Target: 2-dehydro-3-deoxy-phosphogluconate aldolase from Lentisphaerota.

Target sequence: MSDCTFAGQLAKYKIIPVLVLNDIESGLKRCELLCKNGLPVAEITFRTAAAEEIIRAASKEFPEMFLGAGTILNTADLHRAFDAGAKFAVAPGFNPTIVKEAMANRFLFAPGICTPSEIEQAYELGCRFFKFFPAEAAGGVKMLKAIAAPYKHLGIQFMPTGGVTLENAAEWLTLEEVAAAGGTWLNKADAEGIRKAAELAKTL

Starting binder: GPTPEQRIRHRRNAFEVLDEAEAAYEANGGRLPSDAELAAYLRRIEEAYEGHTEDVMIFLRMLAIDSPLVAGLLEVALRQQ

Here is the predicted structure of the unmutated complex.
């Protein structure tokens, strides 16, 4: 599976909830709320012990949800996520060992970057879709445009994550090189908040 | 259940079957195989997974999102449950 296909799948949703979930019951309830309110997509971060089992339960309960794993920091967690039913995985940084393992197993995976060197090294390994993290702290839209400019001919796509909000999401998502944006605010949003994000995504 | 090393081997063997099926699908102009042909490929994928049916379903669901062929395999698998 190519990174072009991965970016294209996320571009259908534009806004990707970033979830920190502590148990299966609340995790399934969060996934149900997302699916029922027009945003059947999420990354479940490996920041809690429950992440793997929530992915396992949610992938069975919501098979049409484009459900992935976030904060994948090693190859063991990469395999745990996909073996549990994740359809994709992302990391905040660029670890070549994880990238190579994901490619060897044909897992959809995007490393994180915030420098030209990371872009070039990840590109050399075959990556074409990157998380830009931490998006606002690293310099925002201005920074992404600057570091992406030399590589515009290569067709690279980005997913800014960190500091993206409902208020600034359009600024990110109207960029040609941005396929989707990570939305941490959706971890706690109610049904109306989710619908607002889904409606915004449809206009872009 | 299977060890991580076994799952890697199972997945590799299942991809050999799937790569064959995808090549035939492309050669046939992207026309979906018959249910009987899909069932035959599915049996070979199940054999690759040494009968671990839940892992087969995870494999199919992971790949069905952007493959009409795999979506067809998944549909046959679901009818057999």
């Amino acid at each position: 599976m190519s990174d072009c296909t991965f970016a294209g799948q996320l571009a259908k949703y534009k806004i990707i909830p970033v979830l920190v979930l502590n148990d299966i019951e609340s995790g399934l309830k969060r996934c149900e709320l997302l699916c029922k309110n027009g945003l059947p997509v999420a990354e479940i971060t490996f920041r809690t012990a429950a992440a793997e089992e929530i992915i396992r339960a949610a992938s069975k309960e919501f098979p049409e949800m484009f459900l992935g794993a976030g904060t994948i920091l090693n190859t063991a967690d990469l395999h745990r996520a996909f073996d549990a039913g994740a359809k994709f995985a992302v990391a905040p940084g660029f670890n070549p060992t994880i990238v190579k393992e994901a490619m060897a197993n044909r897992f959809l995976f995007a490393p994180g970057i915030c420098t030209p060197s990371e872009i070039e090294q990840a590109y050399e390994l075959g990556c074409r879709f990157f998380k830009f993290f931490p998006a606002e702290a690293a310099g925002g839209v201005k920074m992404l445009k600057a570091i992406a400019a030399p590589y515009k001919h290569l067709g690279i796509q980005f997913m800014p994550t960190g500091g993206v909000t409902l208020e600034n999401a359009a600024e990110w998502l109207t960029l040609e090189e941005v396929a989707a944006a990570g939305g941490t605010w959706l971890n706690k949003a109610d049904a109306e908040g989710i619908r607002k994000a889904a409606e915004l995504a449809k206009t872009l | 259940g299977p060890t991580p090393e076994q799952r890697i081997r199972h997945r590799r063997n299942a991809f050999e079957v799937l790569d064959e099926a995808e090549a035939a699908y492309e050669a046939n102009g992207g026309r979906l195989p018959s249910d009987a042909e899909l069932a035959a490929y599915l049996r070979r994928i199940e054999e690759a997974y040494e009968g671990h049916t839940e892992d087969v379903m995870i494999f199919l669901r992971m790949l069905a999102i952007d493959s009409p062929l795999v979506a067809g395999l998944l549909e046959v698998a679901l009818r057999q449950q």

All structures and outcomes here are computed predictions, not laboratory measurements.

## Design 1: I58Y

With the starting binder as the template, I58Y sharply decreases predicted affinity. I58, on binder helix 3, rests against target G85, whereas the tyrosine design has no reliable placement on the target. Glycine lets a neighbor come close to the backbone, so a large ring may be hard to fit here.

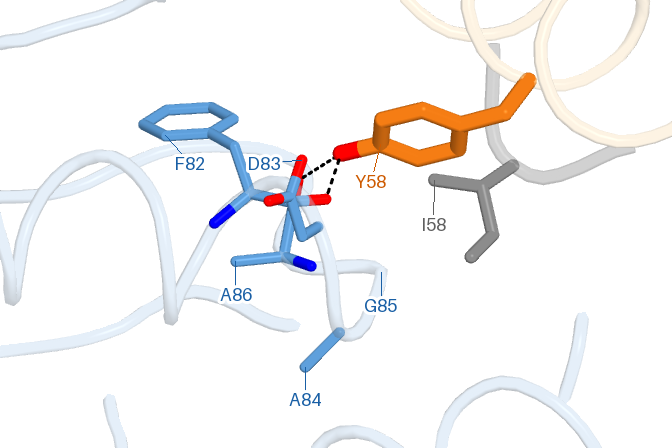
I58Y near target F82, G85 and A86, with the old side chain gray, the new one orange and target residues blue. Dashes in these pictures mark polar contacts in a single prediction; some don't hold up in repeat predictions, and the text doesn't count them.

## Design 2: R7M and I65T

This pair is predicted to bind more weakly. On helix 1, M7 touches target D83 as arginine does, but without the complementary charge. On helix 3, I65 lies against target Q9 and F66, while the smaller, polar T65 only grazes Q9. Binder R11 also loses its hydrogen bond to target N105. Either edit could be responsible.

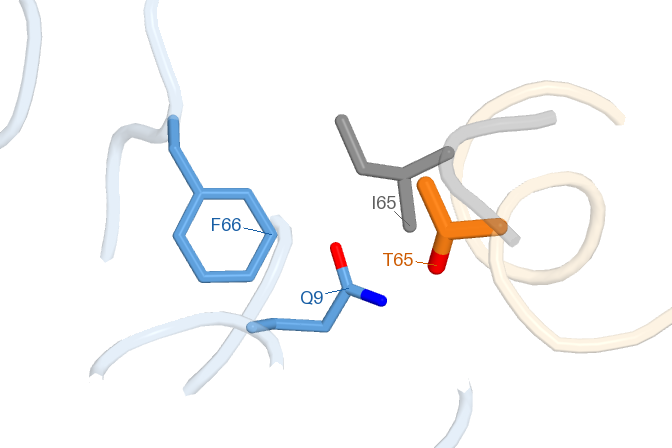
I65T beside target Q9 and F66.

## Design 3: F15S

F15S is expected to hurt badly. The template's F15, on helix 1, leans on target R106; with serine, the modelled complex becomes uncertain. Serine is probably too small and polar to cover the arginine's hydrocarbon stem.

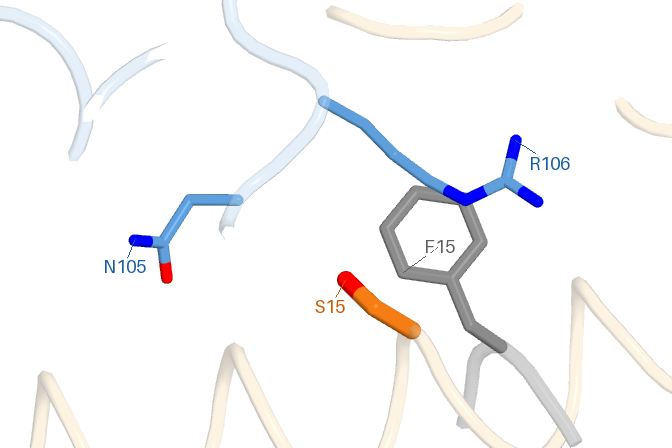
F15S beside target N105 and R106.

## Design 4: R7M

Predicted affinity falls steeply with R7M alone. Both side chains touch target D83, so the likely cost is the missing positive charge beside that acid. The contacts do not explain why the loss is milder when I65T is also present.

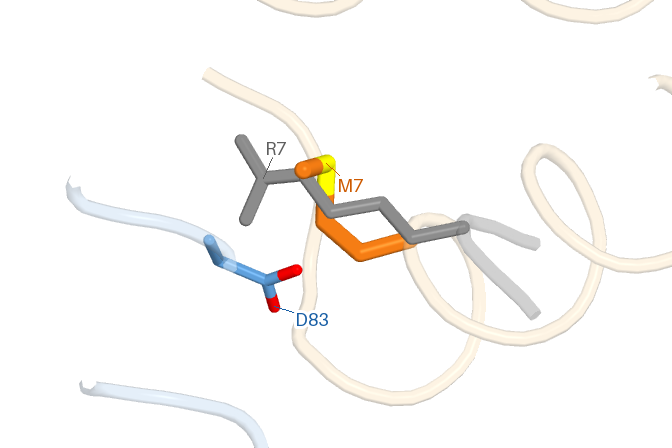
R7M beside target D83.

## Design 5: M62Y

M62Y is predicted to be very harmful. M62, on helix 3, nestles against target F82 and F107, but the edited binder finds no dependable binding position. A rigid ring may not fit where flexible methionine can.

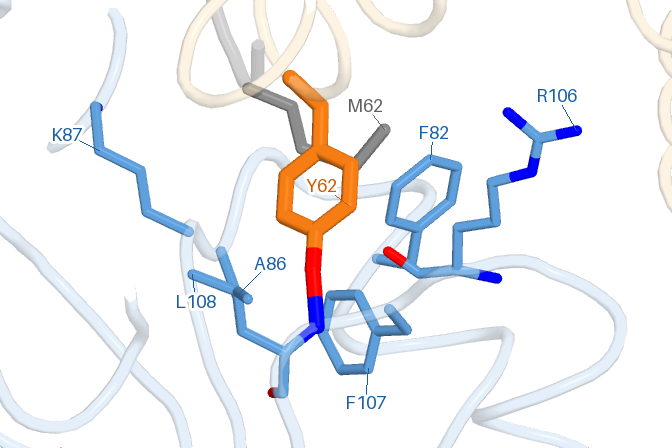
M62Y among target F82, A86, K87 and F107.

## Design 6: I58Y and D66F

Together, I58Y and D66F decrease predicted affinity. Y58 keeps the contact with target G85, adds one with F82, and hydrogen-bonds to the backbone of F82 and A86. Further along helix 3, D66 touches target M1 and T5, whereas binder F66 meets C4, T5 and L108.

Elsewhere, binder R11 loses its hydrogen bond to target N105, binder E54 its salt bridge to target K60, and binder I65 its contact with target F66. D66F appears to offset part of the damage from I58Y alone, but the template stays unchanged.

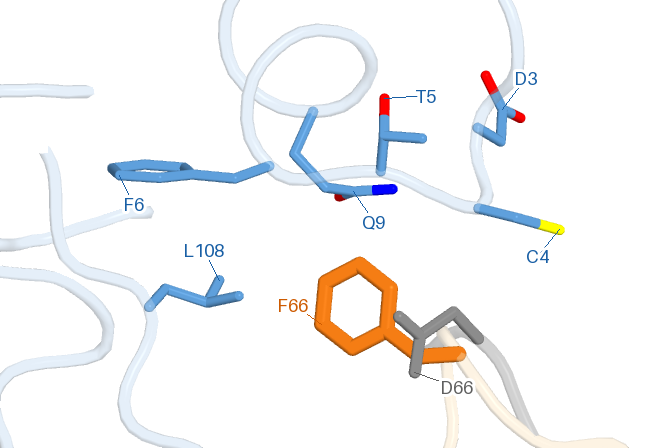
D66F near target C4, T5 and L108, with the old binder laid onto the new pose.

## Design 7: I58P

The I58P design is predicted to bind far more weakly. Isoleucine's contact with target G85 gives way to a complex that cannot be modelled with confidence. Proline lacks a backbone amide hydrogen and may distort helix 3.

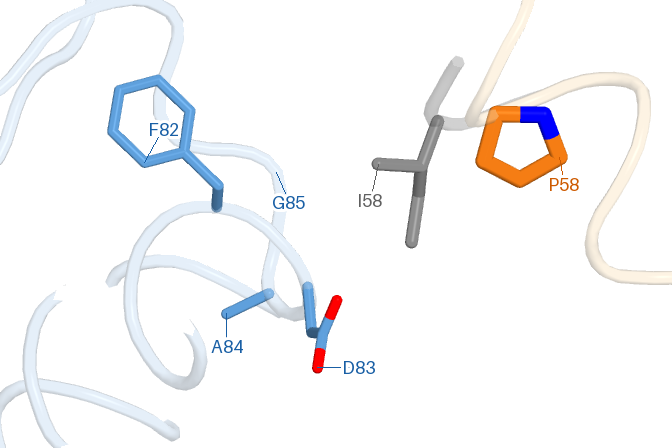
I58P near target F82, D83, A84 and G85.

## Design 8: L18V

L18V increases predicted affinity. L18, on helix 1, has no consistent target contact, and V18 only brushes target R106. Meanwhile, binder I65 trades target F66 for L108. The shorter side chain may let the helices settle differently, an indirect effect. L18V joins the template.

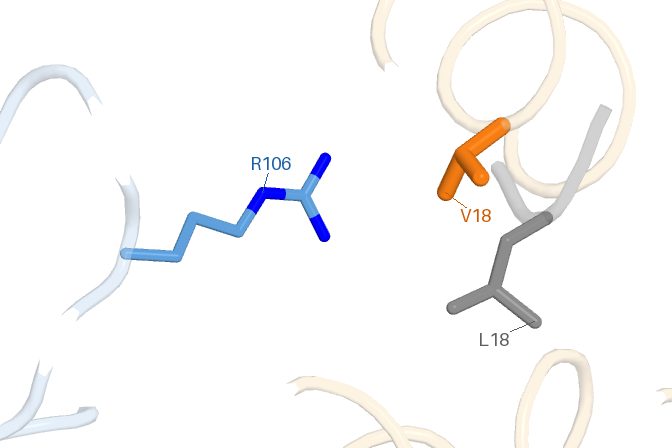
L18V near target R106.

## Design 9: M62Q and D66T

With M62Q and D66T, the design is predicted to bind more tightly. Compared with methionine, Q62 gives up target F107, stays against F82, and adds hydrogen bonds to the backbone of F82 and A86. Its amide seems well placed to satisfy these exposed polar groups. Binder D66 touches only target T5 in the template, while T66 also reaches C4. Neither edit is tested alone, so the gain belongs to the pair, and both carry forward.

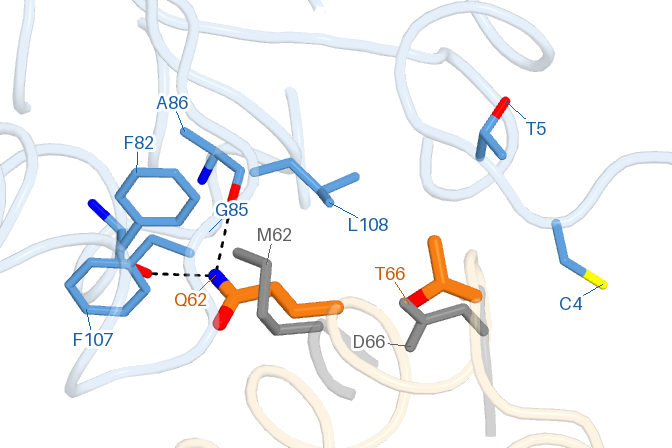
M62Q and D66T with target C4, T5, F82, A86 and F107.

## Design 10: I8V

I8V is predicted to be harmless, with no clear gain. I8, on helix 1, sits against target H79, which the shorter valine hardly reaches. Close packing here seems to matter little. The template keeps I8.

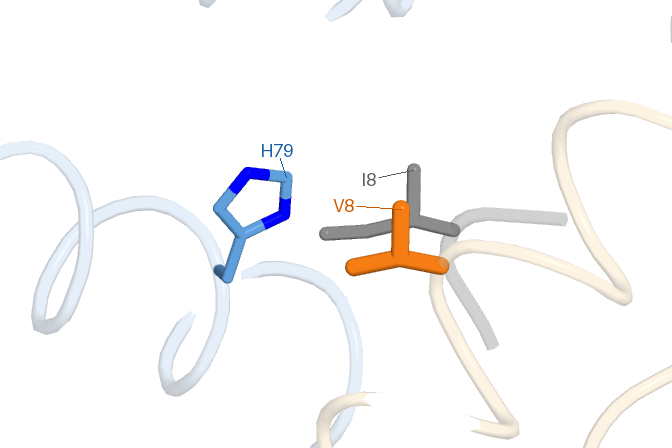
I8V beside target H79.

## Design 11: I65M

I65M is expected to hurt. In the current template, I65 contacts target Q9, F66, K87 and L108. M65 retains Q9 and F66, and its backbone hydrogen-bonds to Q9, but K87 and L108 drop away. Branched isoleucine probably fills this patch better than a linear chain.

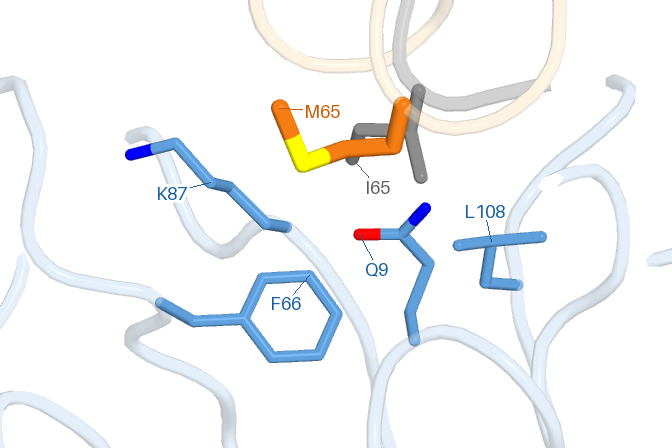
I65M among target Q9, F66, K87 and L108.

## Design 12: F15D and I58Y

Predicted affinity decreases greatly with F15D and I58Y. The template sets F15 against target N105 and R106 and I58 against target G85; the new design has no trustworthy docked arrangement. I58Y is already damaging in the starting binder, so the share due to F15D is unclear. An acid near target R106 evidently does not rescue the pair.

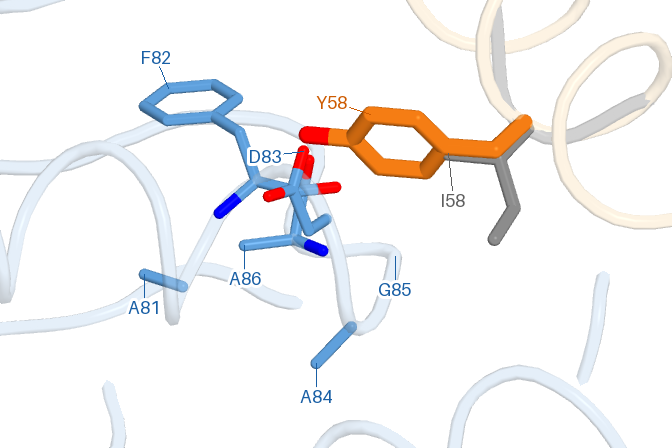
I58Y near target F82, G85 and A86, with the variant laid onto the template's pose.

## Design 13: F15Y and Q62N

Combining F15Y with Q62N is predicted to be strongly harmful. Y15 preserves phenylalanine's contacts with target N105 and R106 and adds a hydrogen bond to the N105 backbone. N62, however, loses glutamine's hydrogen bonds and merely skims target F82, A86 and K87. Asparagine is one methylene shorter, which makes inadequate reach a plausible cause, though F15Y may contribute.

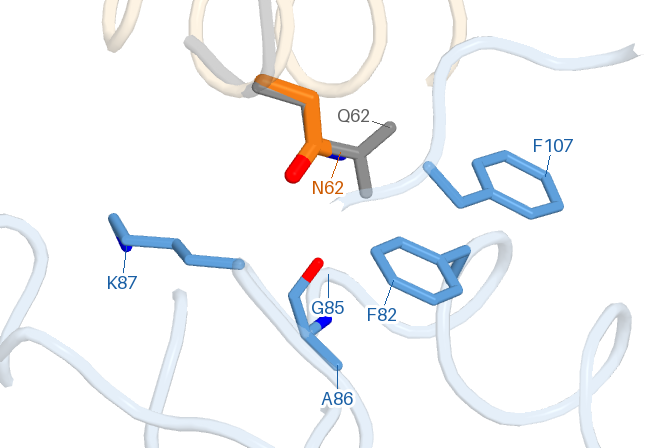
Q62N near target F82, A86 and K87.

## Design 14: Y25M

Y25M leaves predicted affinity about the same. Neither residue at this helix 1 position makes lasting contact with the target, which fits the lack of effect. Y25 stays in the template.

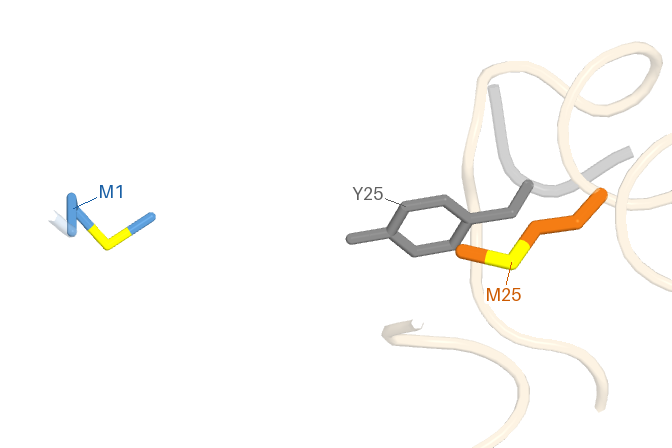
Y25M with target M1.

## Design 15: F15L

F15L is predicted to be helpful. Leucine lies against target N105 and R106 just as phenylalanine does, so the contacts alone do not explain the gain. A smaller hydrophobic side chain may fit more comfortably while still covering the arginine's stem. F15L enters the template.

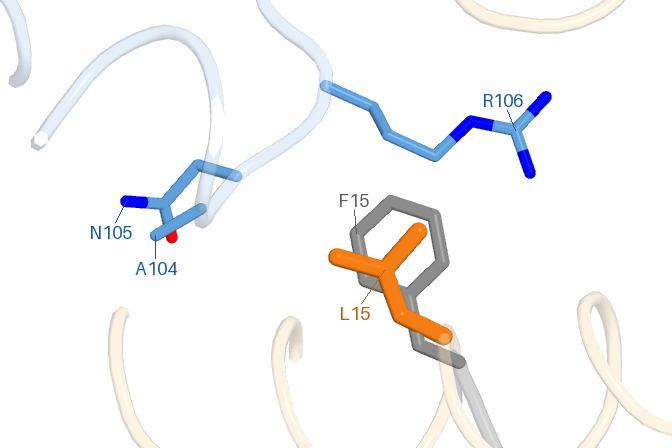
F15L beside target A104, N105 and R106.

## The final design

The best design is design 15, which carries F15L, L18V, M62Q and D66T. It is predicted to bind much more tightly than the starting binder, with a confidently modelled interface.

Final binder: GPTPEQRIRHRRNALEVVDEAEAAYEANGGRLPSDAELAAYLRRIEEAYEGHTEDVMIFLRQLAITSPLVAGLLEVALRQQ

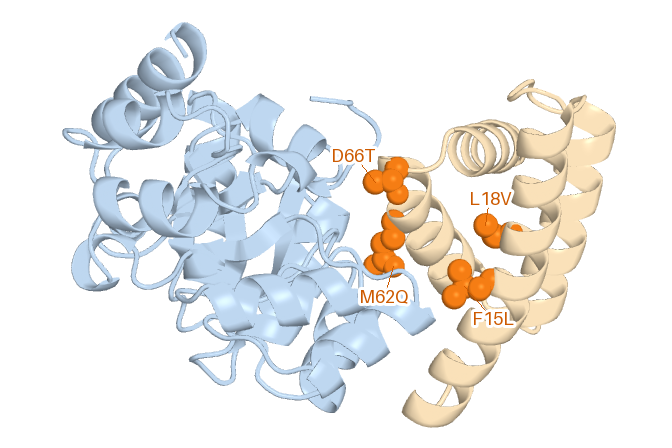
The final complex, with the target pale blue, the binder pale orange and side chains that differ from the start as orange spheres.

## What this target wants

On binder helix 1, the predictions favor arginine at position 7 beside target D83, and a hydrophobic residue at 15 over target N105 and R106, with leucine ahead of phenylalanine. Valine is preferred to leucine at 18. Unedited polar residues complete this face in the final model: binder R11 and R12 hydrogen-bond to target N105, R12 pairs with target E101, and binder D19 and E22 form salt bridges with target R106. Positions 8 and 25 tolerate the edits tried.

On helix 3, the predictions favor isoleucine at 58 against target G85, and at 65 across target Q9, F66, K87 and L108. They also favor Q62, whose amide reaches the backbone of target F82 and A86, together with T66 against target C4, T5 and L108. Binder E54 adds a salt bridge to target K60.

The predictions argue against methionine at 7 or 65, serine at 15, tyrosine at 58 or 62, and proline at 58. Aspartate or tyrosine at 15, asparagine at 62 and threonine at 65 appear only in unfavorable pairs, so the case against each is less certain.